The site on the damage-inducible protein DinB, from an Acidobacteriota bacterium, posed a problem of mixed chemistry. A helical surface lay beside a long loop in which charged side chains, nonpolar side chains and backbone polar groups were closely interspersed. A binder had to cover the nonpolar parts while compensating any polar group that it shielded from water.

Target sequence: MLFTKEGVIALHAWTHERLDTVFEHVRVLASPEFTQAISGFGQPSVRDQLAHILAAESGWIRRLKKLTSEKRELVSSRDLPALEAARKNVVSATQAYLRDLSELQLNTALETVPEEWVGPARSPAFILQHICTHAFHHKGQVAAMCRILGHPLPDTDLQR

Starting 64-residue minibinder: MTFEQFMYEEKVYDILVSMAADGDYTLETLDELEEELEELYEKGKITKDQLKIFKEHVEELKNR

All structures, and all gains and losses described here, were computational estimates rather than measurements. In the starting model, F3 and F6 of the binder's first helix lay against the target's helical surface around W60. Binder Y13, L16 and A20 surrounded target L74 in the loop, while the third helix ran alongside target K71. Binder E9 and E10 paired with target R72, and binder E56 and E60 with target K71. Each mutant was compared with the baseline, the best design up to that point. All mutations were in the binder.

## Mutant 1: positions 20 and 53

The pair A20->L and I53->N was predicted to be deleterious, and the starting design remained the baseline. Leucine kept the contact with target L74 and also reached S76. In the third helix, isoleucine had rested on target S69, E70 and K71, whereas asparagine touched K71 and hydrogen-bonded to the S69 backbone. That bond may have been poor compensation for lost nonpolar packing, although the leucine could also have been responsible.

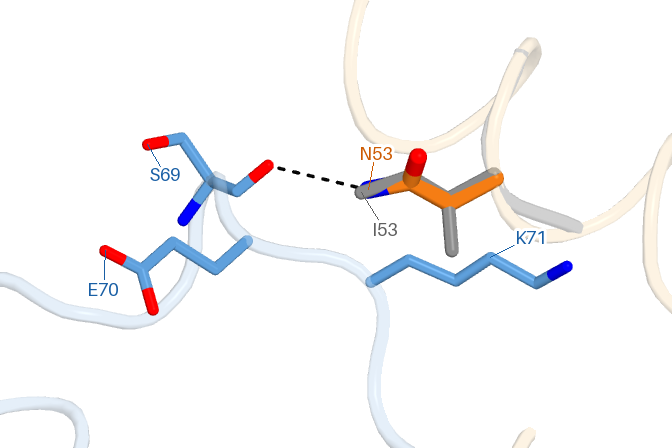
I53->N beside target S69, E70 and K71, with the old binder laid onto the new pose; in close-ups the old side chain is gray, the new one orange and the target's residues blue. Only one of the repeated predictions is pictured each time, with dashes for its possible hydrogen bonds; the text follows the consensus of the predictions, so the two can differ.

## Mutant 2: positions 53 and 61

Combining I53->K with L61->Y was predicted to be strongly deleterious. The mutant could not be placed reliably on the target and was discarded. Lysine at 53 might have been repelled by target K71. L61 had made no consistent target contact, so the effect of tyrosine there was unclear.

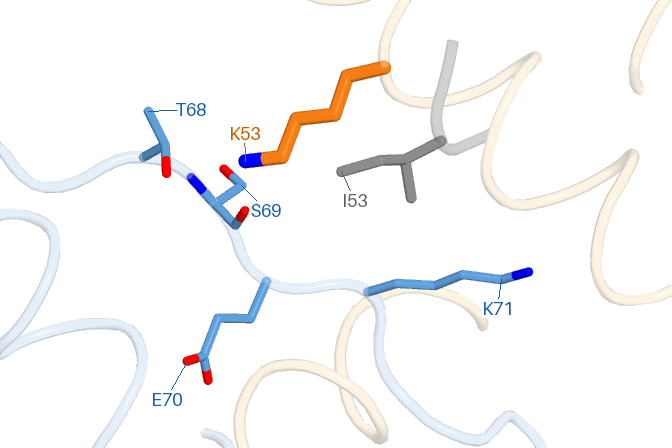
I53->K near target T68, S69, E70 and K71, with the mutant laid onto the earlier pose.

## Mutant 3: positions 10 and 57

A deleterious effect was predicted for E10->Q with H57->L, leaving the baseline unchanged. Glutamine reduced the salt bridge with target R72 to a hydrogen bond. Leucine still lay against target K71 and L74, but its side chain could not reproduce the histidine's hydrogen bond to the R72 backbone. New packing by binder F3 and M7 apparently did not offset these polar losses.

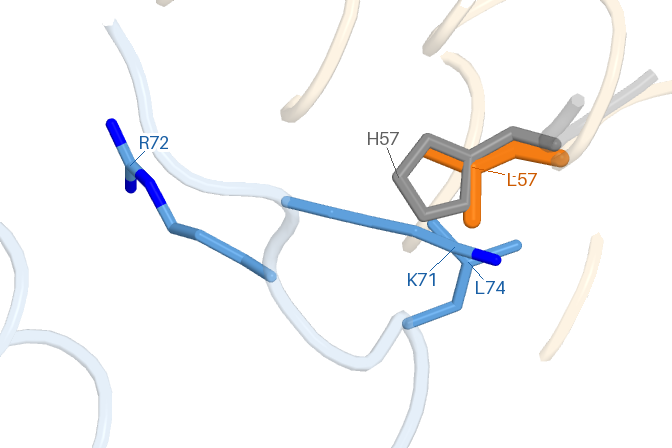
H57->L beside target K71, R72 and L74.

## Mutant 4: positions 17 and 43

Together, V17->D and K43->E were predicted to be beneficial, and this mutant became the baseline. Valine in the first helix had only grazed target L74. Aspartate formed a salt bridge with target R72, lay against V75 and hydrogen-bonded to its backbone. Binder E9, E10 and Y13 gave up their polar bonds to R72, and E9 paired with target R62 instead.

Position 43, in the second helix, had no persistent target contact in either form. D17 was therefore the likelier source of the gain, though the added negative charge at 43 may have helped.

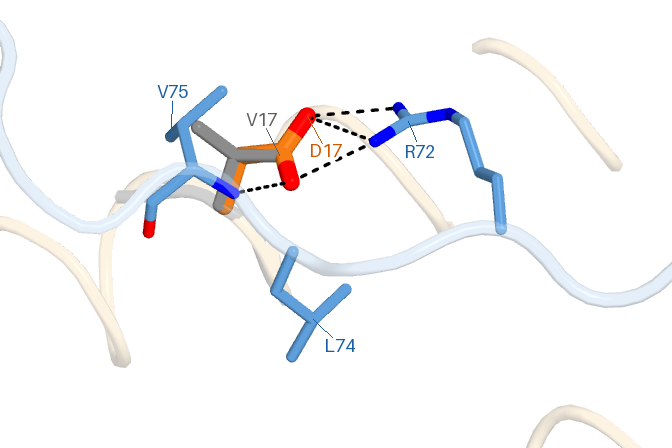
V17->D beside target R72, L74 and V75, with the old binder laid onto the new pose.

## Mutant 5: positions 10 and 49

E10->Q, now paired with D49->K, was predicted to be beneficial, and both were carried forward. Binder E10 had by then only brushed target A55 and G59, and glutamine settled against G59. Lysine gave position 49, in the third helix, a hold on target S69, including a backbone hydrogen bond. Binder E9 lost its salt bridge to target R62. Unlike in mutant 3, neutralizing position 10 sacrificed no salt bridge of its own, which may explain the contrast, although the accompanying mutation also differed.

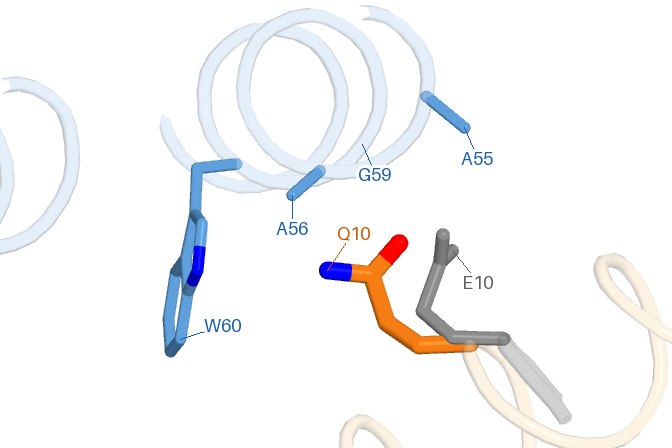
E10->Q near target A55, A56, G59 and W60.

## Mutant 6: positions 6 and 9

For F6->L with E9->D, the prediction was strongly deleterious, and neither was kept. Phenylalanine had spanned target G59, W60, R63 and T68, but leucine reached only R63 and T68. Aspartate at 9 made firmer contact with T68 than glutamate had. The likelier cost was the loss of a broad ring over G59, where the absence of a side chain allows close approach, and over W60.

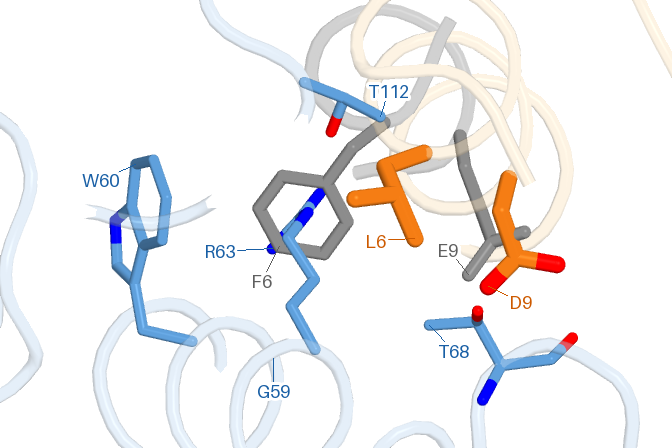
F6->L and E9->D near target G59, W60, R63, T68 and T112.

## Mutant 7: positions 3 and 20

Introducing F3->Y and A20->S was predicted to be beneficial, giving a new baseline. Tyrosine stayed on target W60 and R122 but lost the phenylalanine's contacts with E111 and I127. Serine preserved the packing on target L74 and added a hydrogen bond to the V75 backbone. Unlike the leucine of mutant 1, it offered a small polar group to the loop's main chain. This was a plausible advantage, but the two mutations were not tested separately.

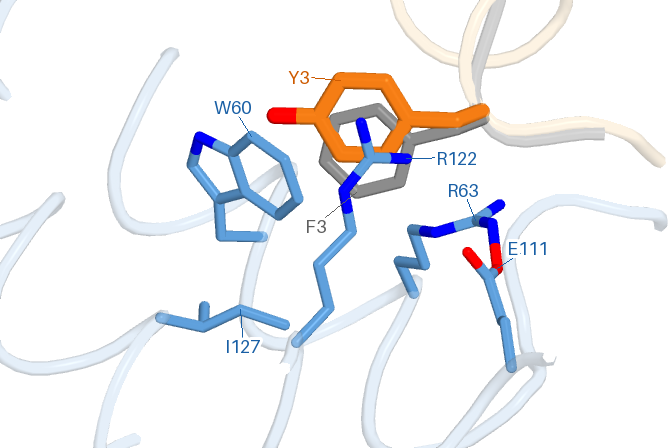
F3->Y near target W60, R63, E111, R122 and I127.

## Mutant 8: positions 13 and 61

Y13->F and L61->W were jointly predicted to be strongly deleterious. No dependable binding geometry emerged, and the baseline stood. Y13 had lain against target R72 and L74, and L61 by now also touched L74. Tryptophan may have crowded this cluster, or the tyrosine hydroxyl may have mattered in a way the baseline contacts did not reveal.

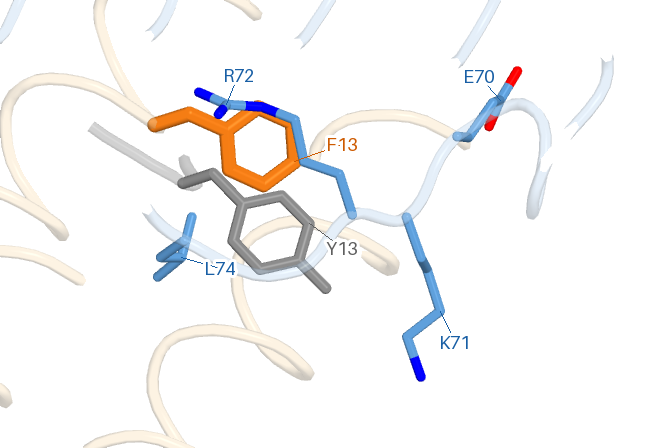
Y13->F near target E70, K71, R72 and L74.

## Mutant 9: positions 3 and 17

The reversion Y3->F, made with D17->N, was predicted to be deleterious and was dropped. Phenylalanine touched target W60 and R122 just as tyrosine had. Asparagine retained the hydrogen bond to the target V75 backbone but lost the salt bridge to R72, and binder A21 lost its hold on V75. Binder E9, Q10 and Y13 formed polar bonds to R72 instead. The result suggested that the charge of D17 mattered in addition to its hydrogen bonding.

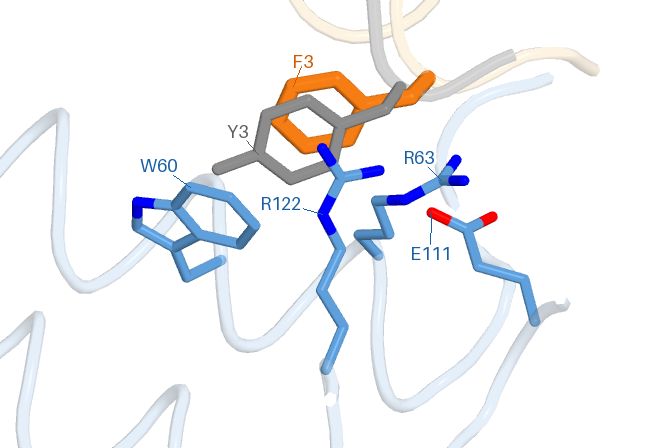
Y3->F near target W60, R63, E111 and R122.

## Mutant 10: positions 3 and 18

A strongly deleterious outcome was predicted for Y3->E with S18->W, so the baseline was retained. Glutamate left target W60 and R122 for a salt bridge with R63 and contact with P114. Tryptophan, despite its size, only skimmed target R47 and R78, much as serine had skimmed R78. Binder A21 released target V75, and binder D22 lost its salt bridge to R78. The new charge pair seemed insufficient to offset losses at both ends of the first helix.

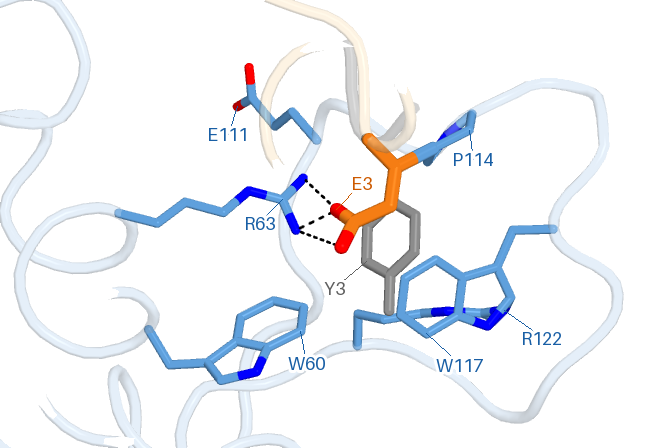
Y3->E near target W60, R63, E111, P114, W117 and R122.

## Mutant 11: positions 14 and 57

When D14->E accompanied H57->L, the effect was predicted to be strongly deleterious, and the mutant was set aside. Aspartate had hydrogen-bonded to target H52, whereas the longer glutamate made only glancing contact with Q43 and H52. Leucine again kept the packing at 57 but lost the bond to the target R72 backbone, and binder S20 lost its bond to V75. Both mutations preserved much of the original character, yet each removed a directional interaction, a likely reason for the decline.

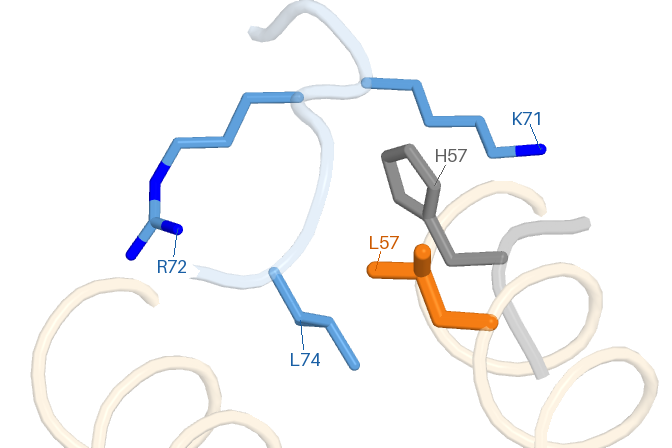
H57->L beside target K71, R72 and L74.

## Mutant 12: positions 13 and 60

The combination of Y13->E and E60->Q was predicted to be strongly deleterious. Its placement on the target was uncertain, and it was not pursued. The mutations removed the ring lying against target R72 and L74 and the charge paired with target K71. Either loss could have mattered, although mutant 8 had shown that keeping a ring at 13 was no guarantee.

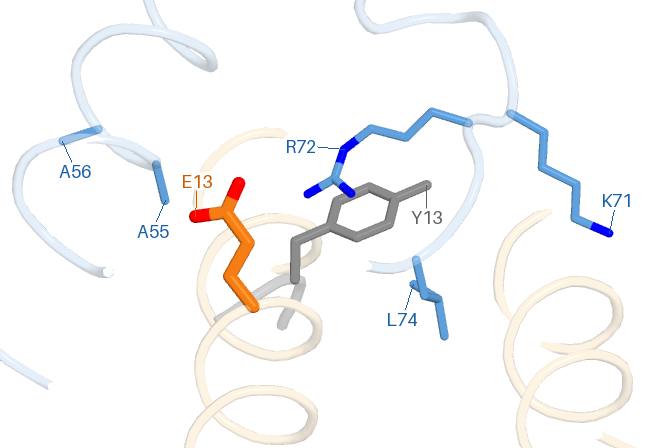
Y13->E near target A55, A56, K71, R72 and L74, with the mutant laid onto the earlier pose.

## Mutant 13: positions 17 and 60

D17->Q with E60->M was predicted to be strongly deleterious, yielding no trustworthy complex, and the baseline held. These acids had formed salt bridges with target R72 and K71, respectively, which neutral replacements could not make. Glutamine's extra length may also have suited the V75 backbone less well than aspartate or asparagine did.

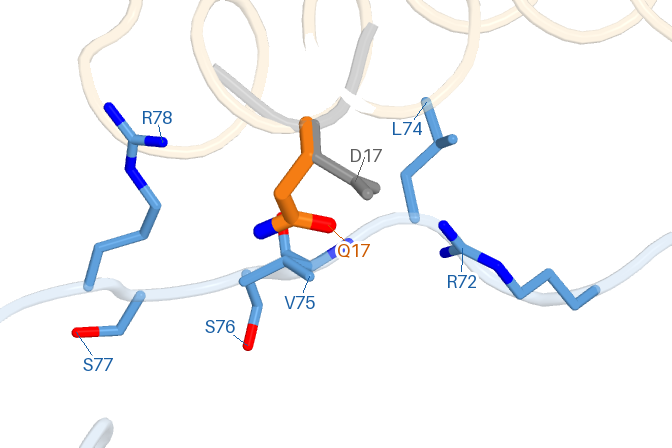
D17->Q near target R72, L74, V75, S76, S77 and R78, with the mutant laid onto the earlier pose.

## Mutant 14: positions 18 and 57

Pairing S18->A with H57->F was predicted to be strongly deleterious, and neither mutation was adopted. The model gave no reliable arrangement of the two proteins. Because S18 had scarcely touched target R78, suspicion fell mainly on position 57. Phenylalanine, like leucine, lacked the ring nitrogens with which histidine could bond to the target R72 backbone.

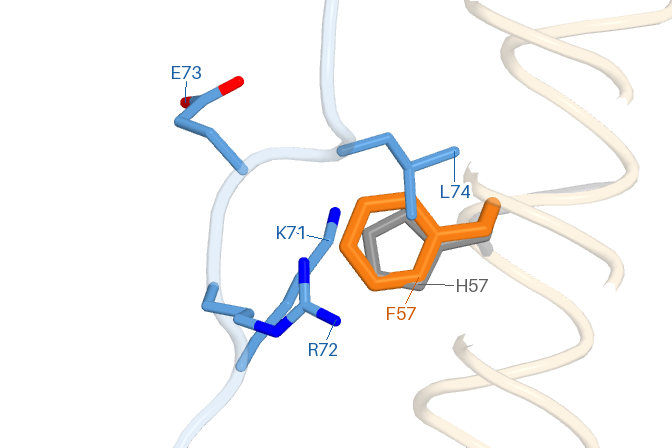
H57->F near target K71, R72, E73 and L74, with the mutant laid onto the earlier pose.

## Mutant 15: positions 6 and 17

The prediction for F6->D with D17->I was strongly deleterious, so the baseline persisted. No credible binding mode was found. Aspartate put a small charged group where a ring had covered target G59 and W60, while isoleucine removed the carboxylate that had engaged target R72 and V75. Both surfaces had probably lost their complementary chemistry.

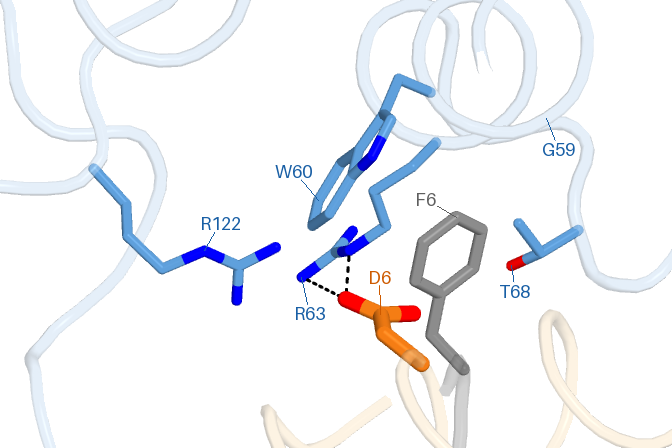
F6->D near target G59, W60, R63, T68 and R122.

## Mutant 16: positions 3 and 21

Y3->W and A21->I, taken together, were predicted to be strongly deleterious and were not retained. Tryptophan kept the contacts with target W60 and R122 and added P114. Isoleucine still touched target V75 and R78, but lost alanine's contact with S77 and the main-chain hydrogen bond to V75. Target R78 switched partners from binder D22 to D17. The branched side chain may have held the loop away from the helix, though a cost from tryptophan could not be excluded.

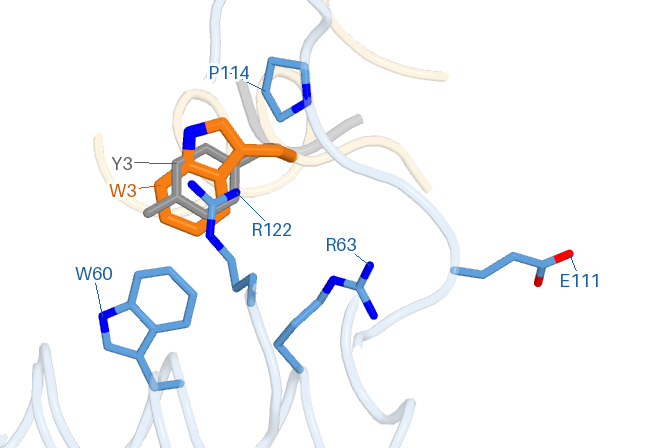
Y3->W near target W60, R63, E111, P114 and R122.

## Mutant 17: positions 3 and 7

Changing Y3->I alongside M7->L was predicted to be strongly deleterious, and the baseline was kept. Isoleucine stayed on target W60 but exchanged R122 for V113, P114 and a backbone hydrogen bond to E111. Leucine at 7 engaged W60 more fully than methionine had. Elsewhere, new hydrogen bonds appeared, but binder M1 and F6 left target T68 and binder S20 lost its bond to V75. The first helix may have been seated less favorably, though the contacts alone did not explain so large a decline.

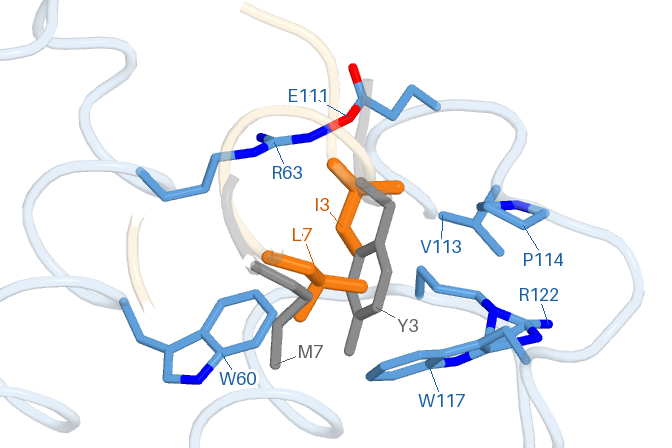
Y3->I and M7->L near target W60, R63, E111, V113, P114, W117 and R122.

## The resulting design

The best design overall was mutant 7, which carried F3->Y, E10->Q, V17->D, A20->S, K43->E and D49->K. It was predicted to be far better than the starting design, and its interface was modelled with confidence.

Final sequence: MTYEQFMYEQKVYDILDSMSADGDYTLETLDELEEELEELYEEGKITKKQLKIFKEHVEELKNR

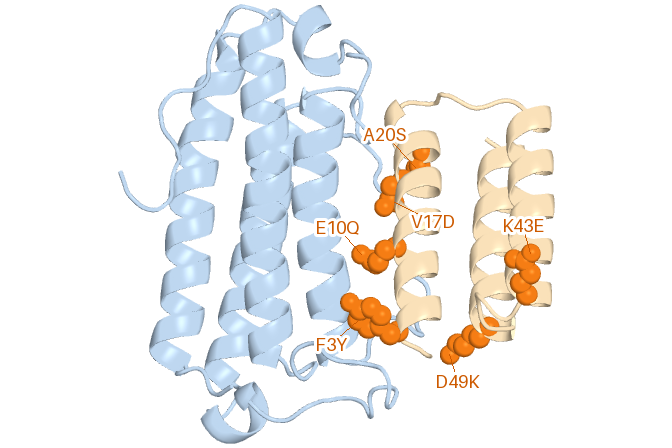
The whole final complex, with the target pale blue, the binder pale orange and the side chains that differ from the start as orange spheres.

Because mutations came in pairs, preferences at single positions remained inferences. On the target's helical surface, the predictions favored aromatic cover around W60, with phenylalanine at binder position 6 and tyrosine, or possibly phenylalanine, at 3. Nearby, they favored a short acid at 14 for target H52, and accommodated glutamine at 10 once D17 had taken over target R72.

Along the loop, the predictions favored binder Y13, L16 and L61 around target L74, and isoleucine at 53 against target K71. The target backbone found partners in lysine at 49, histidine at 57, aspartate at 17 and the small residues S20 and A21. Binder acids matched the target's basic groups: D17 with R72, D22 with R47 and R78, and E56 and E60 with K71.

The predictions weighed against neutralizing 17 or 60, making 57 nonpolar, lengthening 14, removing the rings at 3, 6 or 13, and adding bulk at 3, 18, 20, 21 or 61. The favored binder laid aromatic rings on the helical patch and met the loop with acids and compact groups able to bond to its backbone.